Side-chain replacements in an antibody Fv against YjbR

The target was the bacterial putative cytoplasmic protein YjbR: MFFKIGGKIFMLSSELRGVPFINLKSDPQKSLLNQQIYPSIKPGYHMNKKHWISVYPGEEISEALLRDLINDSWNLVVDGLAKRDQKRLRPDSTVNQ

The starting antibody Fv was: VH: QVQLQESGPGLVKPSETLSLTCTVSGFSFNGYLLHWVRQAPGKGLEWLGVILGKEYETYNTPFTSRLTISVDTSKNQFSLKLSSVTAADTAVYYCARSKYGAIDHWGQGTLVTVSS VL: EIVLTQSPDFQSVTPKEKVTITCRASQSVISLLHWYQQKPDQSPKLLIKHAKTKESGIPSRFSGSGSGTDFTLTINSLEAEDAATYYCQQFIGYKATFGQGTKLEIK

Co-folded model of the target and the binder:
């Protein structure tokens, strides 16, 4: 299942050998650090591995962490849109939930 | 087979820069987080910072203005520079590596004394 | 910053006894809590990773438990070589912290 903002994917949900996962866009530095901290975070499956991560089920993947990762992906994708689209999607601030 | 070994001067004068090097072997340098941890005599372990590859590092908050961690992948080394040292920086300094947040290999440690 | 508080700071123990050391985190570290043993004049040695998983080569008398903010290291039937200082450690949010340490001595 694909989730888009401004016509671009910011989250994708799928399955690998019966195990669910989501792909998210991530800053390359944060991506590498998260992969070294969280066993359930791996290089993006079938995505650019520098800019994408795969998040698998895991005890260490808290709801707060997952929300932050999804929000970061959304913001990274929106940052790549035309400025008029960015203003439409962020009318007051860069606050993202 | 995995080895980390600290090297550098054992004595540093106050206000100068403490500089240490860790030489690593037996593992792929860029596949692990690389840490510096210190221990003042008779005291506990204090985490200083971590590096992953050439571009990604994080420091313990009190040290952000004085500490630099860097890598030289061609030499299988990573380094610590701590500026403006005082007697409070006297400690055994360890280099170490981790995977998934757990530090699984430590160097032998090197004592650095800050004294006039 | 996540503060790890160990208890007790010091314990004098008799061989063969069960020893329990606790580590409390100022906020949840989920299961990302690790335990180390440090003998005098030696480097720390990883005992338990991710709260409960023993590192290879660690004797069966060592075990870890807990999640969230409350963690326990247990030495079941203490041996003389277990006299050491024990540290808990977390590495969530890109910054690690250690507990202050728990020193075990043999009576």
């Amino acid at each position: 299942m694909f989730f888009k903002i401004g016509g671009k994917i910011f989250m994708l949900s799928s399955e690998l050998r019966g195990v669910p996962f989501i792909n998210l866009k991530s800053d390359p530095q944060k991506s590498l650090l998260n992969q070294q901290i969280y066993p359930s975070i791996k290089p993006g499956y079938h995505m650019n591995k520098k800019h994408w991560i795969s998040v698998y089920p895991g005890e260490e993947i808290s709801e707060a962490l997952l929300r932050d990762l999804i929000n970061d992906s959304w913001n990274l994708v929106v940052d790549g849109l035309a400025k008029r689209d960015q203003k439409r999607l962020r009318p007051d601030s860069t606050v993202n939930q | 087979q995995v080895q980390l070994q600290e090297s550098g001067p054992g004595l540093v004068k106050p206000s100068e820069t403490l500089s240490l090097t860790c030489t690593v072997s037996g593992f792929s340098f860029n596949g692990y987080l690389l840490h510096w941890v210190r221990q003042a005599p008779g005291k506990g372990l204090e985490w200083l910072g971590v590096i992953l590859g050439k571009e990604y590092e994080t420091y313990n908050t009190p040290f952000t203005s004085r500490l630099t961690i860097s890598v030289d992948t061609s030499k299988n080394q990573f380094s610590l520079k701590l500026s403006s040292v005082t007697a409070a920086d006297t400690a055994v300094y360890y280099c170490a590596r981790s995977k998934y947040g757990a530090i699984d290999h430590w160097g032998q440690g090197t004592l650095v004394t800050v004294s006039s | 910053e996540i503060v790890l508080t160990q208890s007790p700071d010091f314990q004098s123990v008799t061989p063969k006894e069960k020893v329990t050391i606790t580590c409390r985190a100022s906020q949840s570290v989920i299961s990302l809590l690790h335990w180390y043993q440090q003998k005098p004049d030696q480097s720390p040695k990883l005992l338990i990773k991710h709260a409960k998983t023993k590192e290879s080569g660690i004797p069966s008398r060592f075990s870890g438990s807990g999640s969230g903010t409350d963690f326990t290291l247990t030495i079941n039937s203490l041996e003389a070589e277990d006299a050491a200082t024990y540290y808990c450690q977390q590495f969530i949010g890109y910054k690690a912290t250690f507990g202050q340490g728990t020193k075990l001595e043999i009576k």

All structures and binding effects described here came from computation, not experiment.

Design 1. The first replacement was H:G101L, in CDR-H3 (H: and L: mark the binder's heavy and light chains, target residues have no prefix, and each chain is numbered sequentially). The glycine formed a backbone-to-backbone hydrogen bond with target Q36. The design was predicted to bind more weakly than the starting Fv, which remained the reference, the best design so far. The complex could not be modelled reliably, so the leucine's contacts were unknown. Possibly a backbone this close to the target left little room for a side chain.

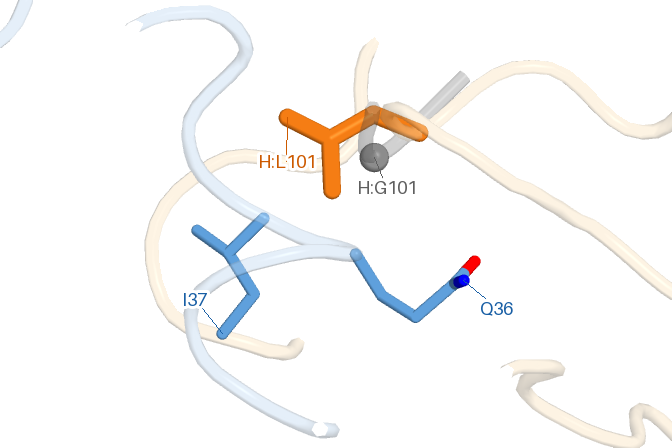
H:G101L beside target Q36 and I37, with the old side chain in gray, the new one in orange and target residues in blue. Only one of the repeated predictions is pictured each time, with dashes for its possible hydrogen bonds; the description keeps to bonds found in a majority of the models.

Design 2. L:I30S changed a CDR-L1 isoleucine that lay against target E59, E60 and S62. This design outperformed the reference in silico and took its place. The serine stayed in contact with E60 and hydrogen-bonded to its backbone. A small hydroxyl group probably suited this acidic loop better than a branched hydrocarbon did.

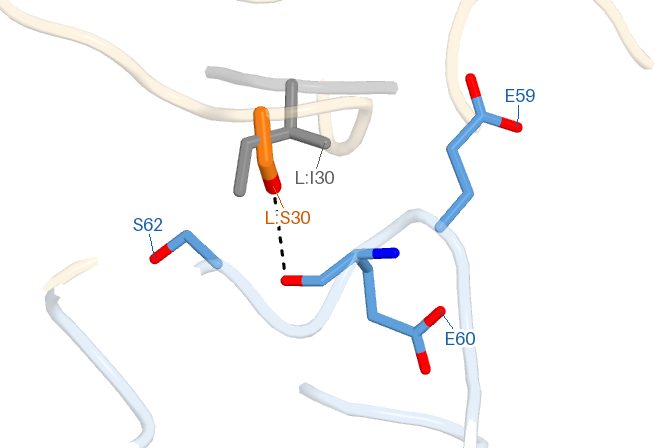
L:I30S with target E59, E60 and S62.

Design 3. H:G31Y and L:Y94L came together. The CDR-H1 glycine only grazed target Q36, while the CDR-L3 tyrosine lay along K30, L33, N34 and I37 of the target helix and hydrogen-bonded to N34. Predicted binding was weaker, and neither replacement was kept. H:Y31 met target L32 and made a backbone hydrogen bond to Q36, but L:L94 reached only L33 and I37. Contacts shifted elsewhere too, with H:E55 and L:S30 losing hydrogen bonds. Giving up the broad ring and hydroxyl of L:Y94 was a plausible cause, although neither replacement was tried alone.

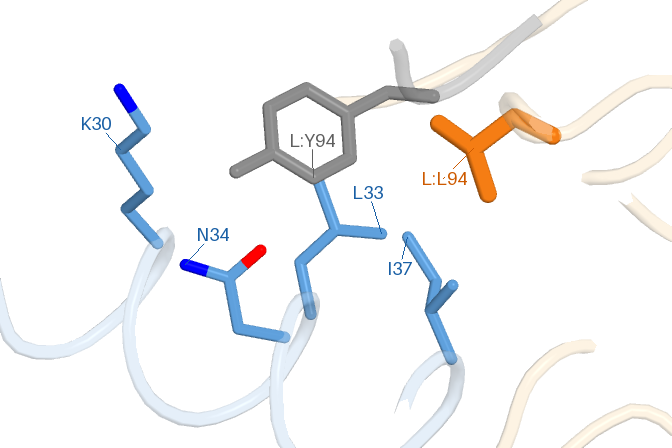
L:Y94L with target K30, L33, N34 and I37.

Design 4. In CDR-L1, L:S31I replaced a serine that touched target E59. The result was predicted to bind more tightly and became the reference. The isoleucine covered both E59 and E60. The backbone hydrogen bond between H:G101 and Q36, which had lapsed, reappeared, while L:S30 eased away from E60. The larger side chain may have helped by lying along the nonpolar stems of the glutamates.

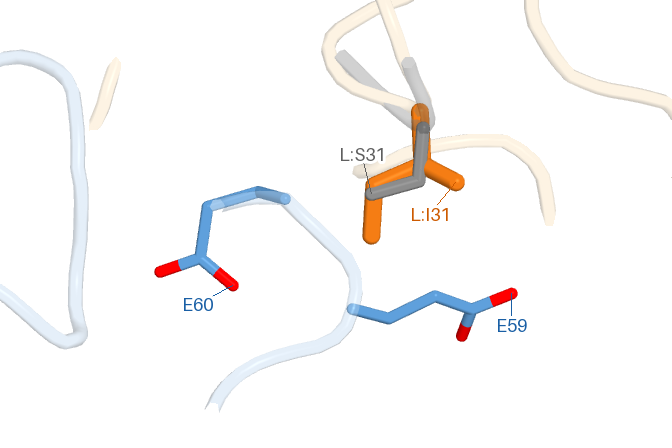
L:S31I with target E59 and E60.

Design 5. L:F91L and L:I92V altered neighbours in CDR-L3. The phenylalanine rested on target I37, and the isoleucine brushed I37 and Y38. Predicted binding was stronger, so both replacements entered the reference. L:L91 still met I37, and L:V92 kept only a faint contact with Y38. Elsewhere, L:S30 gained a hydrogen bond to the E59 backbone, and L:Y94 regained contact with K30. The smaller side chains perhaps let the light chain settle more closely, but the credit could not be divided between them.

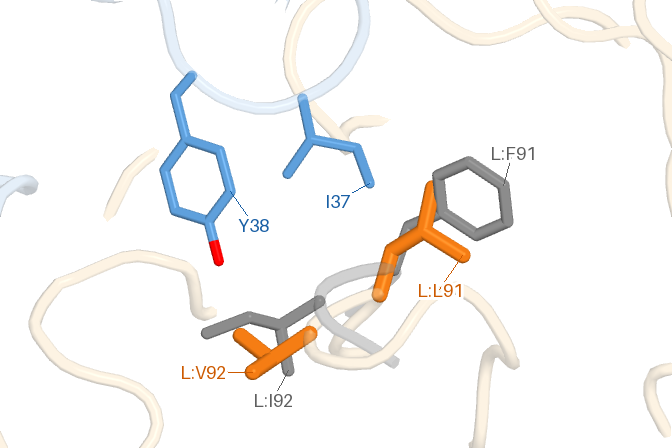
L:F91L and L:I92V with target I37 and Y38.

Design 6. H:Y56V was paired with L:S30I. The CDR-H2 tyrosine touched target Q29 and L33, and the serine hydrogen-bonded to the backbone of E59 and E60. The pair underperformed the reference in silico and was dropped. H:V56 kept the tyrosine's partners and added target L32, whereas L:I30 lay against E60 and S62 without the hydrogen bonds. Their loss was a likely cost, in line with design 2, and the valine's own effect remained unknown.

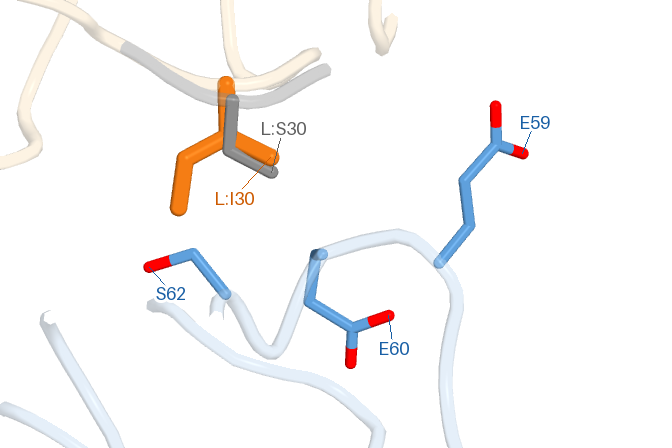
L:S30I with target E59, E60 and S62.

Design 7. H:L52F put an aromatic ring in place of a CDR-H2 leucine seated against target L32 and Q36. The design was predicted to bind far more weakly, and the leucine stayed. The phenylalanine touched the same residues, but H:E55 lost contact with target L32, L:L91 lost I37, and L:S30 lost its hydrogen bond to E60. Changes across both chains suggested that the rigid ring fitted poorly and shifted the Fv on the helix.

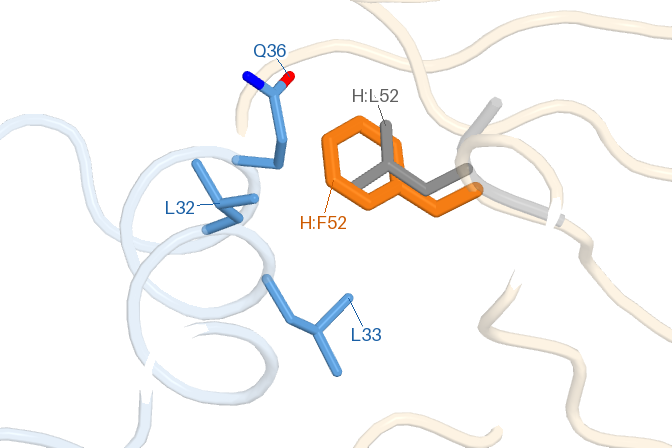
H:L52F with target L32, L33 and Q36.

Design 8. H:L33M exchanged a CDR-H1 leucine that leaned on target Q36. Predicted binding was about the same, and the reference stood. Methionine also met Q36, so a flexible hydrophobic chain of similar size apparently did the same job. The light chain lost its contacts from L:L91 to I37 and from L:Y94 to K30, along with the hydrogen bond from L:S30 to E59, at no evident cost.

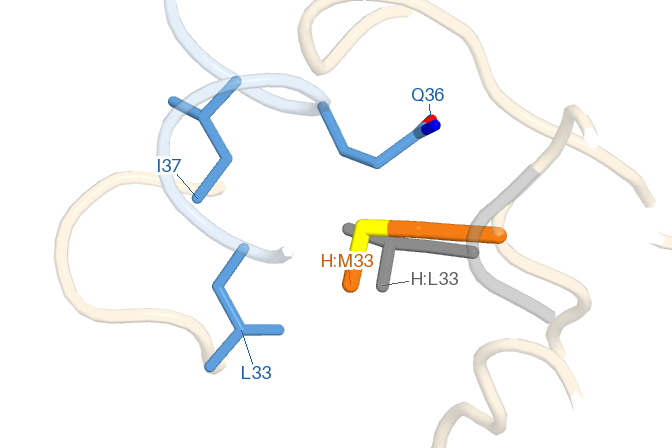
H:L33M with target L33, Q36 and I37.

Design 9. H:S98D introduced a negative charge in CDR-H3, where the serine made only marginal contact with target Q36. This replacement was expected to hurt binding and was not kept. The aspartate was just as marginal a partner for Q36, so the contacts did not explain the result. One possibility was the cost of partly shielding a charge from water.

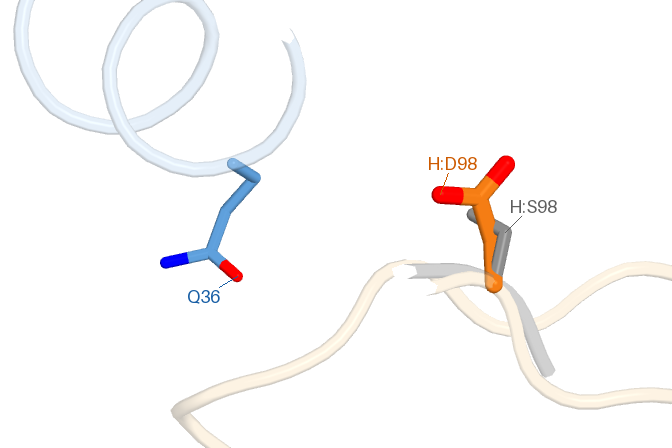
H:S98D with target Q36.

Design 10. H:G31S was combined with H:L33M. Both original residues faced target Q36, the glycine only just reaching it and the leucine resting against it. In silico the design was about level with the reference, which was retained. H:S31 made a backbone hydrogen bond to Q36 and H:M33 preserved the leucine's contact, while L:L91 and L:Y94 again let go of I37 and K30, respectively. These differences either balanced out or mattered little.

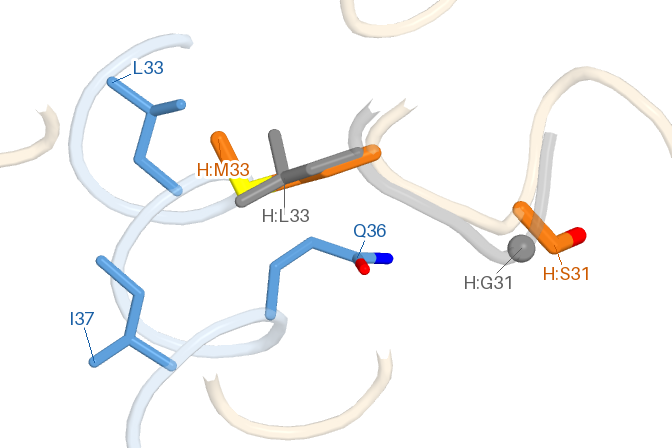
H:L33M and H:G31S with target L33, Q36 and I37.

Design 11. H:G31S was then made alone, at the glycine that skimmed target Q36. Predicted binding hardly changed, and the glycine was kept. The backbone hydrogen bond to Q36 formed again, this time without losses elsewhere. It seemed to be worth little, perhaps because it merely replaced a bond to water.

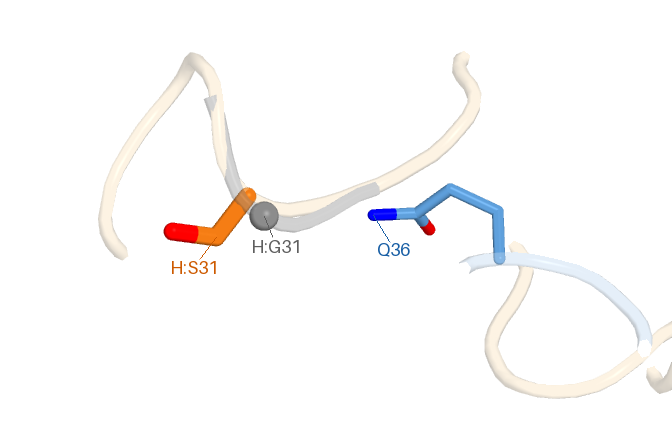
H:G31S with target Q36.

Design 12. H:G31S next came with H:Y100H. Besides the glycine's light touch on target Q36, this involved a CDR-H3 tyrosine that bonded backbone to backbone with Q36 and lay against Y38 and P39. The design was predicted to bind about as tightly as the reference and did not displace it. H:S31 bonded to Q36 as before, and H:H100 kept the backbone bond and P39 but no longer reached Y38. The smaller ring probably preserved what mattered at this position.

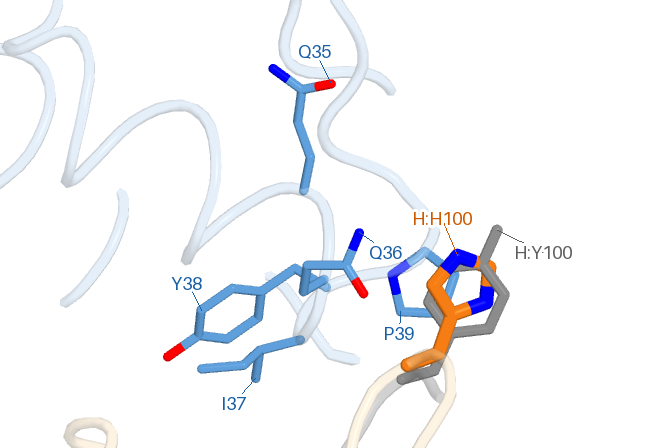
H:Y100H with target Q35, Q36, I37, Y38 and P39.

Design 13. H:E55Y replaced a CDR-H2 glutamate that made a backbone hydrogen bond to target Q29 and touched L32. It was expected neither to help nor to hurt, so the reference was unchanged. Tyrosine reproduced both interactions, which suggested that they did not depend on the glutamate's charge or shape.

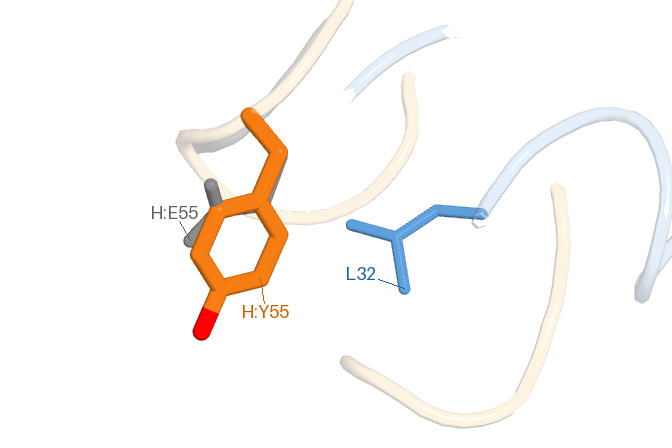
H:E55Y with target L32.

Design 14. H:L52Y returned to the leucine that contacted target L32 and Q36. Predicted binding was weaker, and the replacement was discarded. Tyrosine retained both partners, so the contacts alone gave no explanation, nor did they show why it cost less than phenylalanine had. Together the two designs suggested that this spot suited leucine's shape better than an aromatic ring.

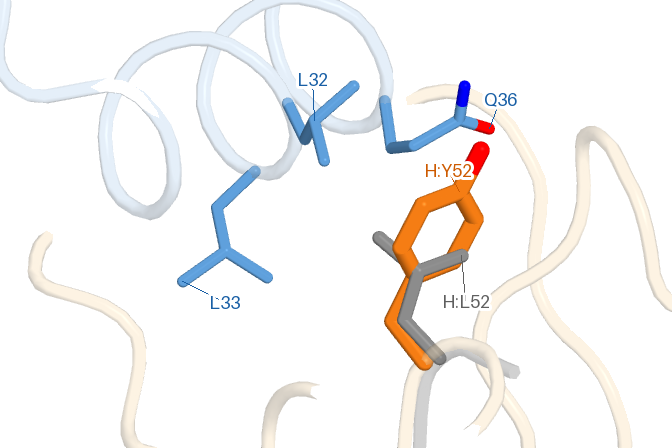
H:L52Y with target L32, L33 and Q36.

Design 15. L:S30K placed a positive charge where the serine touched target E60 and hydrogen-bonded to the backbone of E59 and E60. The design underperformed in silico, leaving the reference in place. Lysine lay against E60 and S62, with neither those hydrogen bonds nor a salt bridge. As with isoleucine, the likely fault was the lack of a short polar group that could engage the backbone.

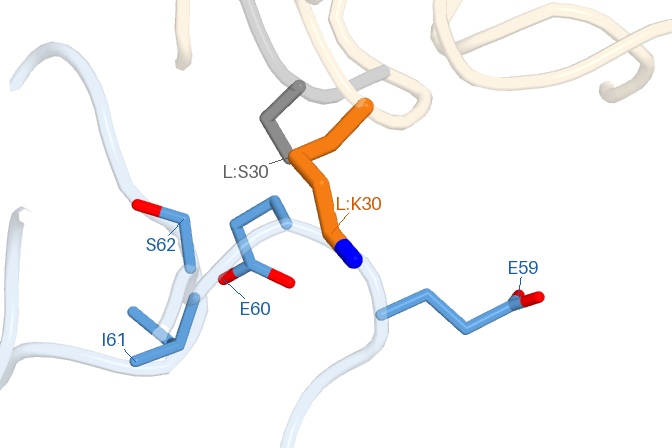
L:S30K with target E59, E60, I61 and S62.

The best design overall was design 5, which carried L:I30S, L:S31I, L:F91L and L:I92V. It was predicted to bind far more tightly than the starting Fv, and its interface was modelled with moderate confidence.

Its sequence was: VH: QVQLQESGPGLVKPSETLSLTCTVSGFSFNGYLLHWVRQAPGKGLEWLGVILGKEYETYNTPFTSRLTISVDTSKNQFSLKLSSVTAADTAVYYCARSKYGAIDHWGQGTLVTVSS VL: EIVLTQSPDFQSVTPKEKVTITCRASQSVSILLHWYQQKPDQSPKLLIKHAKTKESGIPSRFSGSGSGTDFTLTINSLEAEDAATYYCQQLVGYKATFGQGTKLEIK

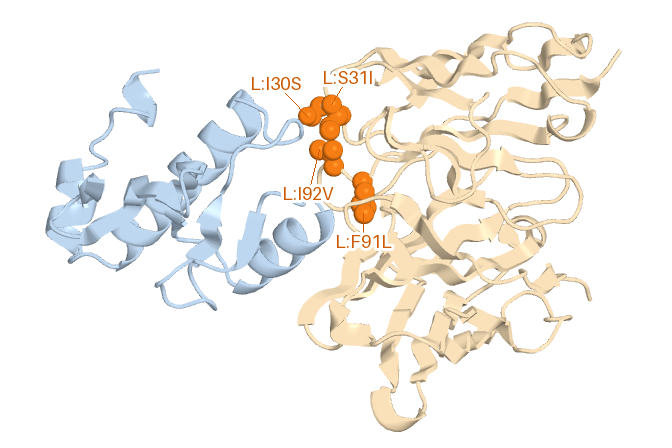
The whole final complex, with the target in pale blue, the binder in pale orange and the side chains that differ from the start as orange spheres.

The predictions favored a binder that held both the target helix from Q29 to I37 and the acidic loop at E59 and E60. On the helix, Q36 was central, met by H:L33, H:L52 and the backbone of H:Y100. H:E55 and H:Y56 covered the Q29 end, and L:Y94 lay along the helix with a hydrogen bond to N34. Near I37 and Y38, the smaller aliphatic residues L:L91 and L:V92 were favored as a pair. At the loop, the preferred arrangement was a small hydrogen-bonding residue, L:S30, beside a hydrophobic one, L:I31, supported by L:L32 against Y38 and E60 and by a salt bridge from L:K52 to E59.

The predictions tolerated H:G31S, H:L33M, H:E55Y and, alongside H:G31S, H:Y100H, without rewarding any of them. They disfavored aromatic rings in place of H:L52, leucine at H:G101, aspartate at H:S98, and the combination of H:G31Y with L:Y94L. At L:S30 they disfavored both isoleucine and lysine: even beside the target's glutamates, hydrogen bonding to the backbone appeared more useful than an opposite charge.